# Fitting a nanobody to a heavy-metal-associated domain

A cysteine near the start of a helix is the landmark of this binding site. It lies close to a second cysteine in the preceding loop, on a surface that also offers tyrosines, lysines and a hydrophobic patch. The target is a heavy-metal-associated domain-containing protein from Halobacteriovorax, and the binder is a 114-residue nanobody.

Target sequence: MKKIILLLTFLISVSIQADNTVTKDYYVKGMTCGGCILGVKVALKKAEGVQFLDQNVSVGIARIKFNEKQYNGEETDCNASRAIEKYTEYKVFLDKAHKKLACNQL

Starting nanobody: DVQLQESGGGLVQAGGSLRLSCAASGSISSMAIMGWWRQAPGKEREFVARIDSSGVTLLADSVKGRFTISIDSAENTLALQMNRLKPEDTAVYYCFAIYDDIYWGQGTQVTVSS

A model of the two together, with the target as the first chain:
Amino acid sequence: MKKIILLLTFLISVSIQADNTVTKDYYVKGMTCGGCILGVKVALKKAEGVQFLDQNVSVGIARIKFNEKQYNGEETDCNASRAIEKYTEYKVFLDKAHKKLACNQL
Amino acid sequence: DVQLQESGGGLVQAGGSLRLSCAASGSISSMAIMGWWRQAPGKEREFVARIDSSGVTLLADSVKGRFTISIDSAENTLALQMNRLKPEDTAVYYCFAIYDDIYWGQGTQVTVSS
Repeated sequence: MKKIILLLTFLISVSIQADNTVTKDYYVKGMTCGGCILGVKVALKKAEGVQFLDQNVSVGIARIKFNEKQYNGEETDCNASRAIEKYTEYKVFLDKAHKKLACNQL
Repeated sequence: DVQLQESGGGLVQAGGSLRLSCAASGSISSMAIMGWWRQAPGKEREFVARIDSSGVTLLADSVKGRFTISIDSAENTLALQMNRLKPEDTAVYYCFAIYDDIYWGQGTQVTVSS
């Protein structure tokens, strides 16, 4: 009886985690070095007001995976941008061409 | 765990120069970013300069043309050369580094008299 209940609980838990994520790409201008990747990763981990499931940072791009409760649209984009900029001074954009700032305070 | 120690602060007349140094307990070639912030009395800490692991520098507009940031790999130090100092440059200057965390030094006082 206890073994059957444990199996049912385990199966329910696994099925819930599949579908509710948002992946955002933040384009980081000036980030042209391998060592710069670590700086951006650390800045995001120290961020206030940004929580996420995972990050994948490569040269020029920070890819962040959120669950739906962690992503609040422009507010989250702005908080992520501020976190990166605060210590690195790299500007952060929503597009590859660096035309749309991730944080437009107006 | 990285420890940072600033040196080279002091009193200087306006128009003079100072060179700040920051010694690190770990290899500075391993840091993602190193730099300097400053805090004047009654004000918030403000960015001064940083250098990234590729050697690319950025300076605050208020210090461009007057300050230079560099790394001395042989001495394992970060340096800030401050020329044409103004009374407005009076502040405590903090070294910072980004590696596996963000590390700050204790600060060194720079006072520029008229």

However plausible they look, the structures and binding effects here are computed predictions, not measurements. Each mutant is built on the working design, meaning the best design so far, and compared with it. Mutations are always in the nanobody, whose binding loops are CDR1, CDR2 and CDR3. Numbering runs sequentially along each chain and follows no antibody scheme.

## 1. D101->E and I102->H

Problem: Is the CDR3 mutant with D101->E and I102->H worse at binding than the starting design?

Solution: Yes, it is predicted to be worse. Originally, the binder's D101 forms a salt bridge with target K46, while its I102 rests against target K46 and Y87. The mutant has no reliable placement. A longer acid or a more polar neighbor could upset this corner, but their effects cannot be separated.

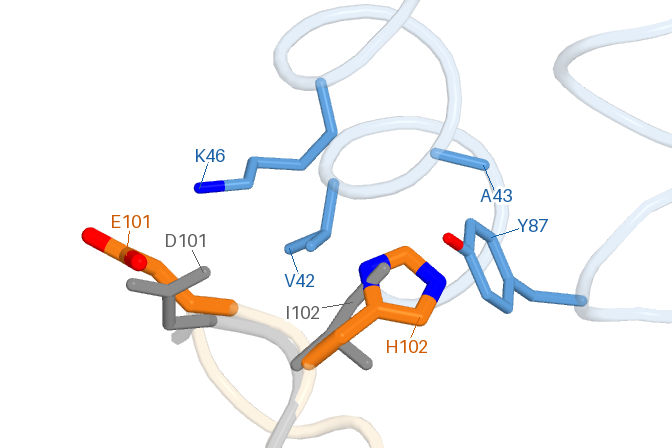
D101->E and I102->H laid onto the earlier pose, with old side chains gray, new ones orange, and target V42, A43, K46 and Y87 blue. Each close-up shows one of several predicted models, with close polar atoms joined by dashes; a bond that most other predictions lack is treated as absent in the text.

## 2. D100->T

Problem: Does D100->T, in CDR3, weaken binding?

Solution: No, it strengthens predicted binding and joins the working design. Aspartate and threonine both only graze target V42. The mutation removes a negative charge, but the contacts do not explain the gain.

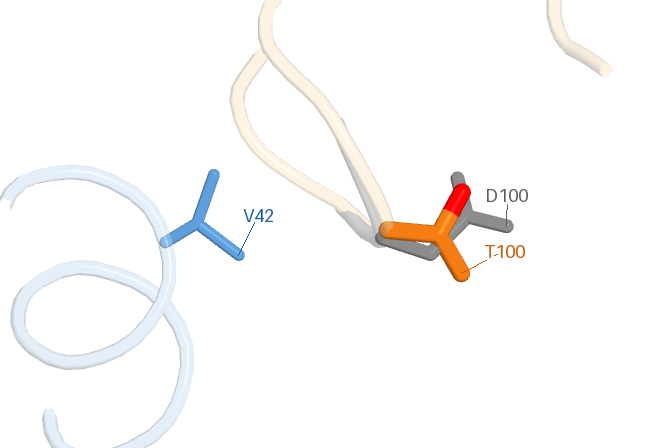
D100->T beside target V42.

## 3. D52->G and T100->P

Problem: Would you keep or drop the mutant with D52->G in CDR2 and T100->P in CDR3?

Solution: Drop it; predicted binding suffers badly. The binder's D52 sits against target C36 and hydrogen-bonds to target Y90, whereas its T100 makes little contact. Glycine removes the bonding side chain, and proline restricts the backbone. Either could explain why no convincing complex emerges.

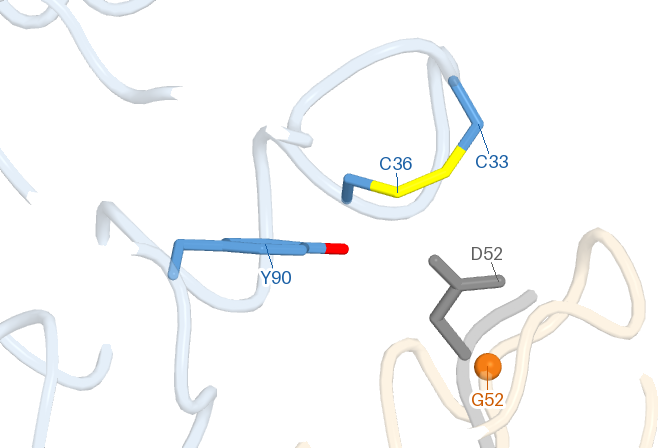
D52->G laid onto the earlier pose, near target C33, C36 and Y90.

## 4. D52->N

Problem: Is binding preserved with D52->N?

Solution: No, predicted binding is greatly reduced, and the binder's position becomes uncertain. Asparagine is about the size of aspartate but neutral, which suggests that the hydrogen bond with target Y90 depends on a charged acceptor.

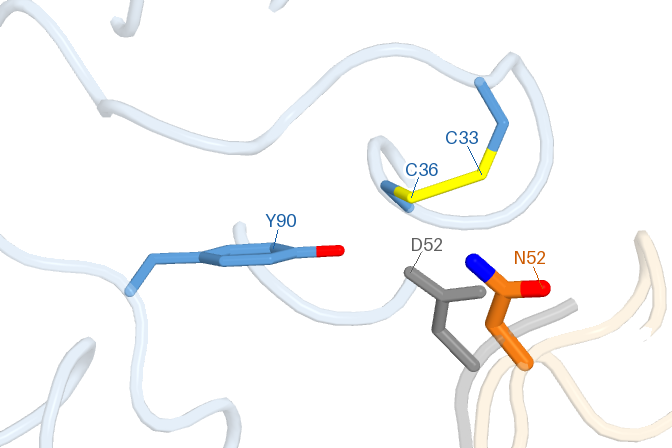
D52->N with target C33, C36 and Y90.

## 5. S54->V

Problem: Is S54->V, in CDR2, an improvement over the working design?

Solution: No, it is a predicted step backward. Serine lies against target C33, and with valine the binder cannot be placed with confidence. A bulkier, branched side chain may crowd the cysteine loop or strain CDR2.

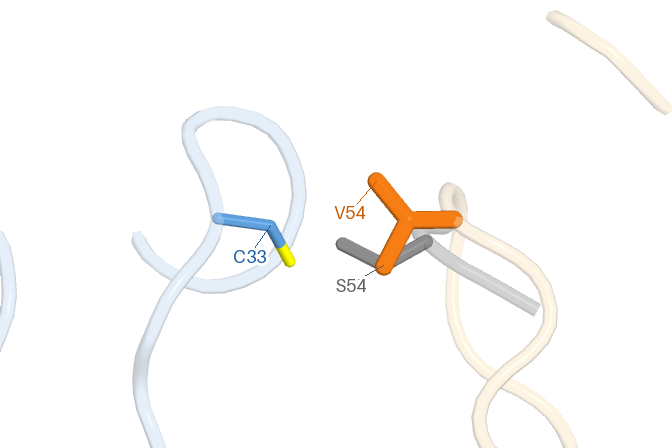
S54->V beside target C33.

## 6. S54->G

Problem: Is S54->G something I'd regret ordering?

Solution: No, it improves predicted binding and is carried forward. Glycine only brushes target C33, so the gain comes with less contact. Together with the valine result, this suggests that the position benefits from room or backbone freedom.

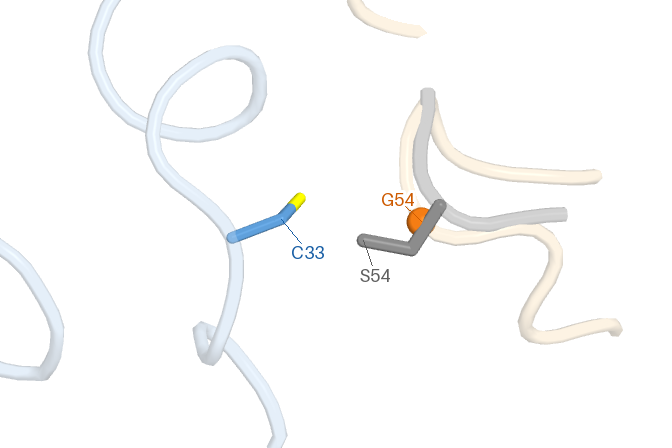
S54->G beside target C33.

## 7. T100->P

Problem: Is the mutant with T100->P alone worse at binding than the working design?

Solution: Yes, it is predicted to be far worse, with no dependable binding geometry. Threonine hardly reaches target V42, so lost contact is an unlikely cause. Proline may instead distort CDR3 and displace the neighbors that do engage the target.

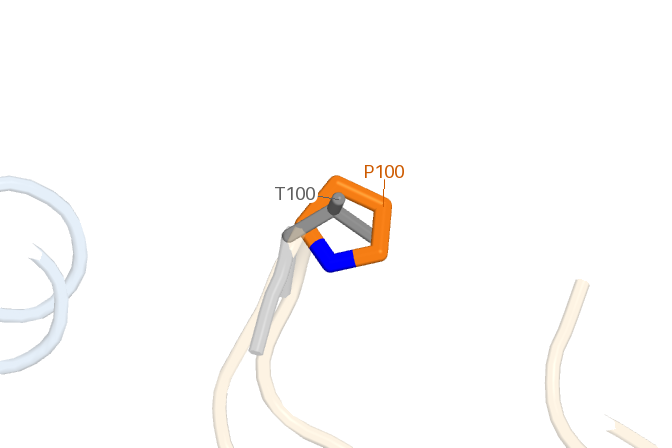
T100->P, with no target residue close enough to be drawn.

## 8. R50->I

Problem: Does R50->I, in CDR2, weaken binding?

Solution: Yes, modelled binding weakens sharply. Arginine donates a hydrogen bond to the backbone of target T88. Isoleucine's short, nonpolar side chain cannot, which may be why the mutant finds no clear orientation.

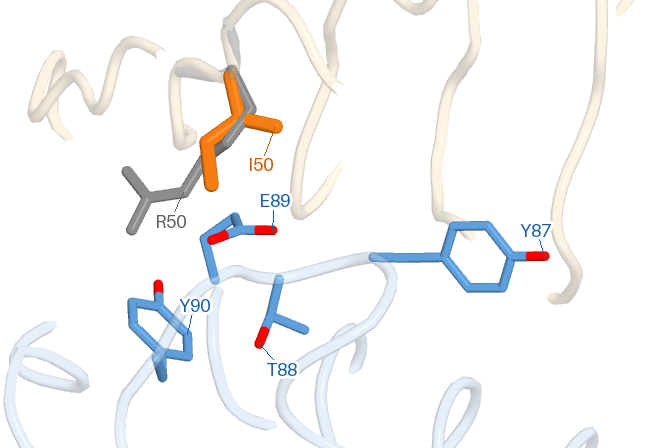
R50->I laid onto the earlier pose, near target Y87, T88, E89 and Y90.

## 9. D52->N and S53->T

Problem: Would you keep or drop the CDR2 mutant with D52->N and S53->T?

Solution: Drop it; binding is expected to suffer heavily. In the working design, D52 meets target C36 and Y90, and S53 meets target G35. The mutant's contacts are too uncertain to read. D52->N is already damaging alone, so all we learn about threonine is that it offers no rescue.

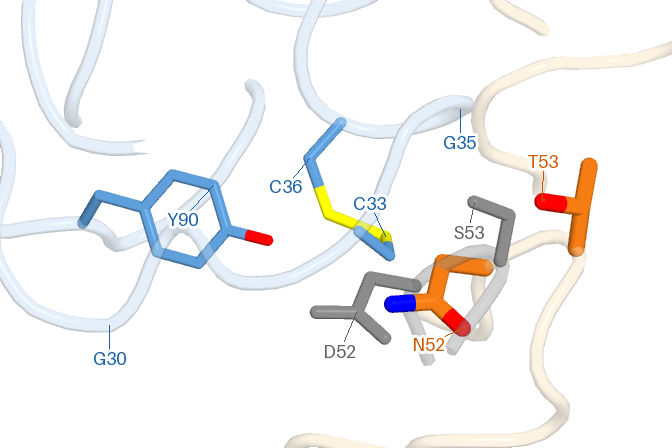
D52->N and S53->T with target G30, C33, G35, C36 and Y90.

## 10. I102->L

Problem: Is binding preserved with I102->L in CDR3?

Solution: Yes, predicted binding is essentially preserved. Leucine lies against target K46 and Y87 just as isoleucine does, so either hydrophobic shape seems to serve. The working design keeps isoleucine.

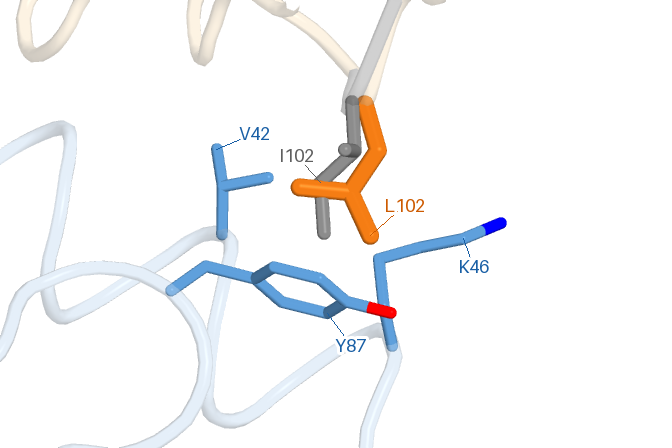
I102->L with target V42, K46 and Y87.

## 11. S53->A and V56->S

Problem: Is the CDR2 mutant with S53->A and V56->S an improvement?

Solution: Yes, it is a predicted improvement, and both mutations are kept. Binder position 53 stays against target G35, while position 56 has no lasting target contact before or after. Alanine may suit the bare helix surface at a glycine, and serine may suit solvent, but neither can take the credit alone.

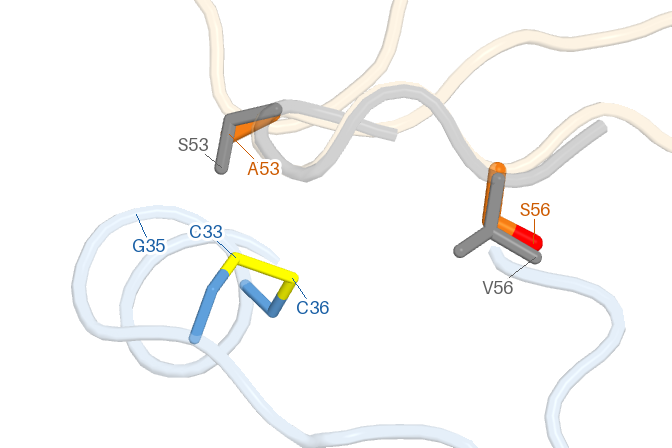
S53->A and V56->S with target C33, G35 and C36.

## 12. I33->V

Problem: Would I regret ordering I33->V, in CDR1?

Solution: Not really; predicted binding is about unchanged. Isoleucine leans on target T88, whereas the smaller valine just skims target Y87. That packing seems to contribute little, though with no gain on offer, isoleucine stays.

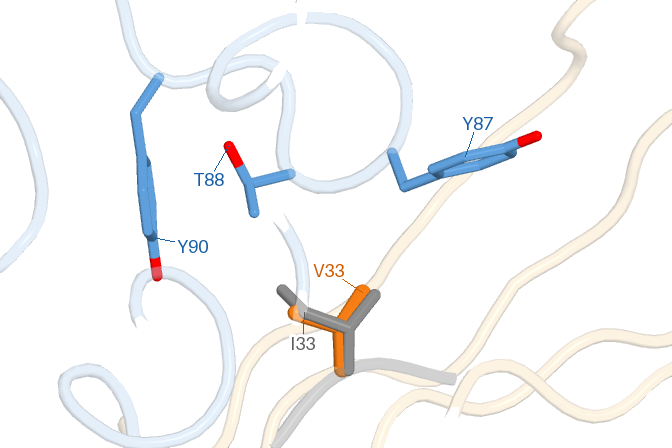
I33->V with target Y87, T88 and Y90.

## 13. Y99->W

Problem: Is the CDR3 mutant Y99->W worse at binding than the working design?

Solution: No, they are predicted to be comparable. Tyrosine rests on target L38, while tryptophan makes glancing contact with target L38 and V42. The larger ring apparently fits this hydrophobic patch no better, and tyrosine remains.

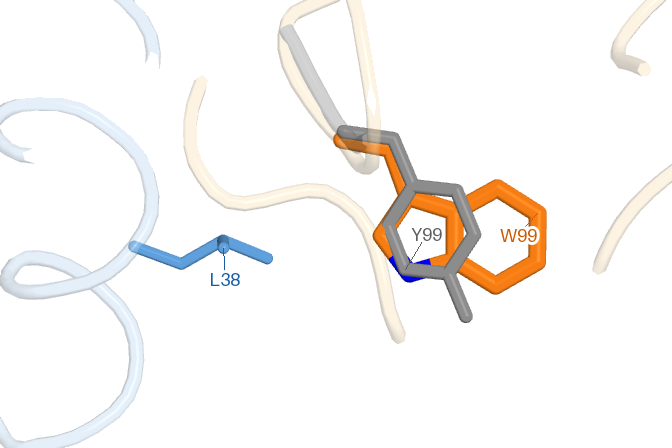
Y99->W beside target L38.

## 14. D52->Y

Problem: Does D52->Y weaken binding?

Solution: Yes, predicted binding falls steeply. Tyrosine still touches target C36 and Y90, but its hydrogen bond goes to the target's T88 backbone instead of Y90. The binder's R50 loses its own bond there, bonding to the backbone of target K86 and Y87 and settling against target E89. The binder's framework residues W37 and W104 both lose contact with target Y87. The bulky ring seems to rearrange the interface at a cost the new bonds do not repay.

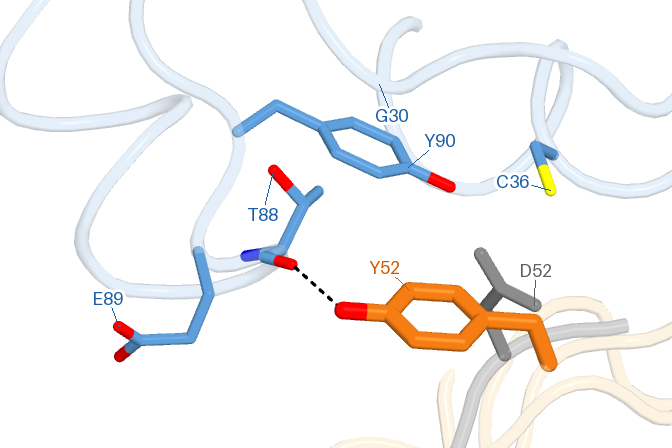
D52->Y with target G30, C36, T88, E89 and Y90.

## 15. T100->W

Problem: Would you keep or drop T100->W?

Solution: Either way; computed binding hardly shifts. Even tryptophan only grazes target V42, suggesting that added bulk here has little to grip. Threonine stays.

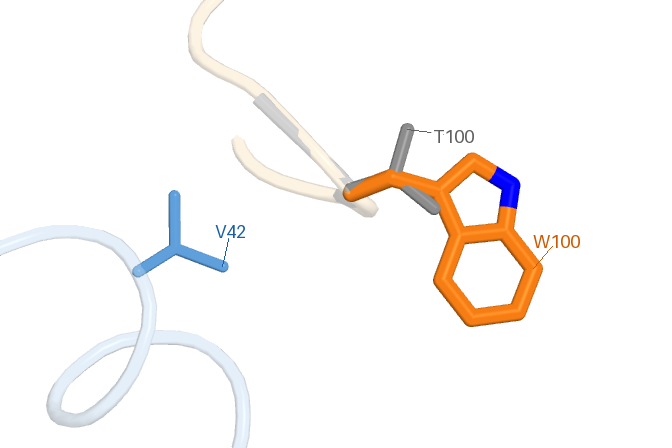
T100->W beside target V42.

## 16. T100->D

Problem: Is binding preserved with T100->D, which restores the starting residue?

Solution: Yes, it is essentially preserved in the prediction, with the same faint contact to target V42. Threonine is retained, but its earlier advantage does not reappear. That advantage may depend on the rest of the binder, whose CDR2 has since changed; the contacts do not settle it.

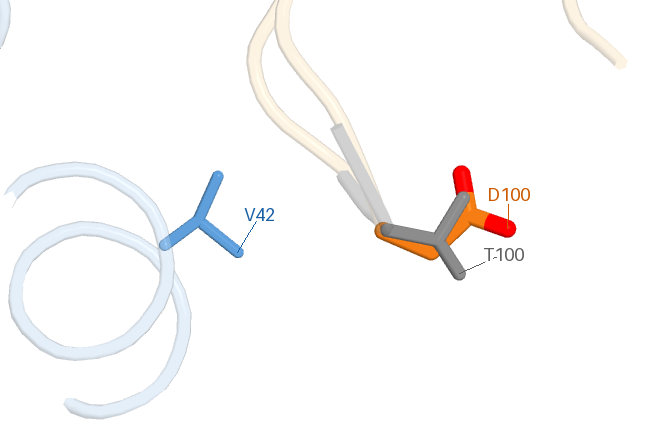
T100->D beside target V42.

## 17. R50->L

Problem: Is R50->L an improvement over the working design?

Solution: No, it is predicted to be a large step backward, with no trustworthy bound arrangement. Like isoleucine, leucine cannot replace arginine's hydrogen bond to the backbone of target T88. Both results point to a need for reach and a polar tip.

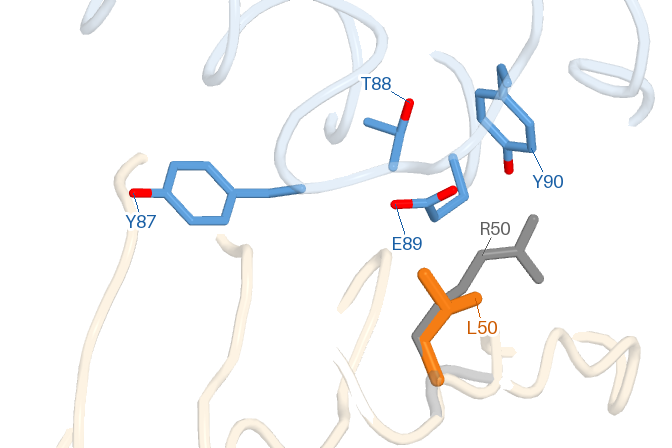
R50->L laid onto the earlier pose, near target Y87, T88, E89 and Y90.

## 18. L58->A

Problem: Is L58->A, in CDR2, something I'd regret ordering?

Solution: No, it improves predicted binding and enters the working design. Both side chains sit against target E89. Alanine may keep that contact while placing less greasy bulk beside a charged residue, though the contacts alone do not show why it helps.

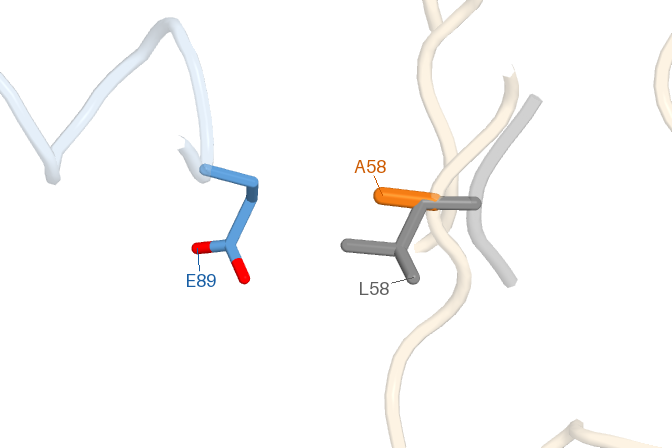
L58->A beside target E89.

## What this target wants

The best design combines S53->A, S54->G, V56->S, L58->A and D100->T. It is predicted to bind far better than the start, and its interface is modelled with confidence.

Final nanobody: DVQLQESGGGLVQAGGSLRLSCAASGSISSMAIMGWWRQAPGKEREFVARIDAGGSTALADSVKGRFTISIDSAENTLALQMNRLKPEDTAVYYCFAIYTDIYWGQGTQVTVSS

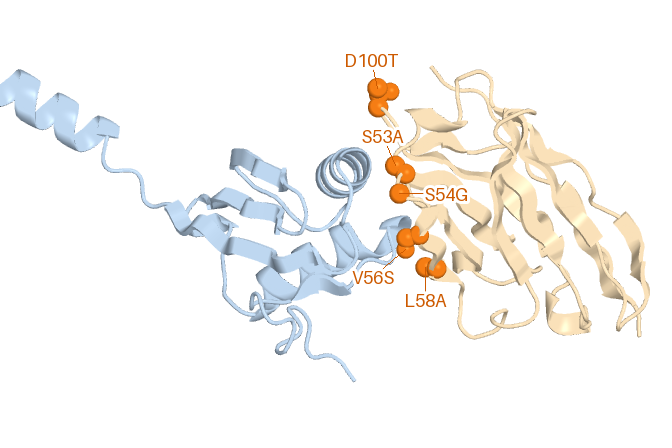
The whole final complex, with the target pale blue, the binder pale orange, and side chains that differ from the start as orange spheres.

The predictions favor two polar anchors in the binder's CDR2: arginine at 50, bonding to the backbone of target T88, and aspartate at 52, bonding to target Y90 beside C36. Around them they favor small side chains, with glycine at 54, alanine at 58, and alanine at 53 paired with serine at 56.

Elsewhere, the modelled interface is largely hydrophobic. The binder's W37, F96, I98, I102 and W104 gather around target Y87, its A32 and Y99 cover target L38, and its F47 meets target E89. Most of these positions are untested, although similar side chains at binder positions 33, 99 and 102 do about equally well. The binder's D101 keeps its salt bridge to target K46, but its individual worth is unknown.

The predictions argue against aliphatic replacements for the binder's R50, neutral or bulky replacements for its D52, valine at 54, and glutamate at 101 combined with histidine at 102. Binder position 100 accepts quite different side chains, but proline is the one to avoid.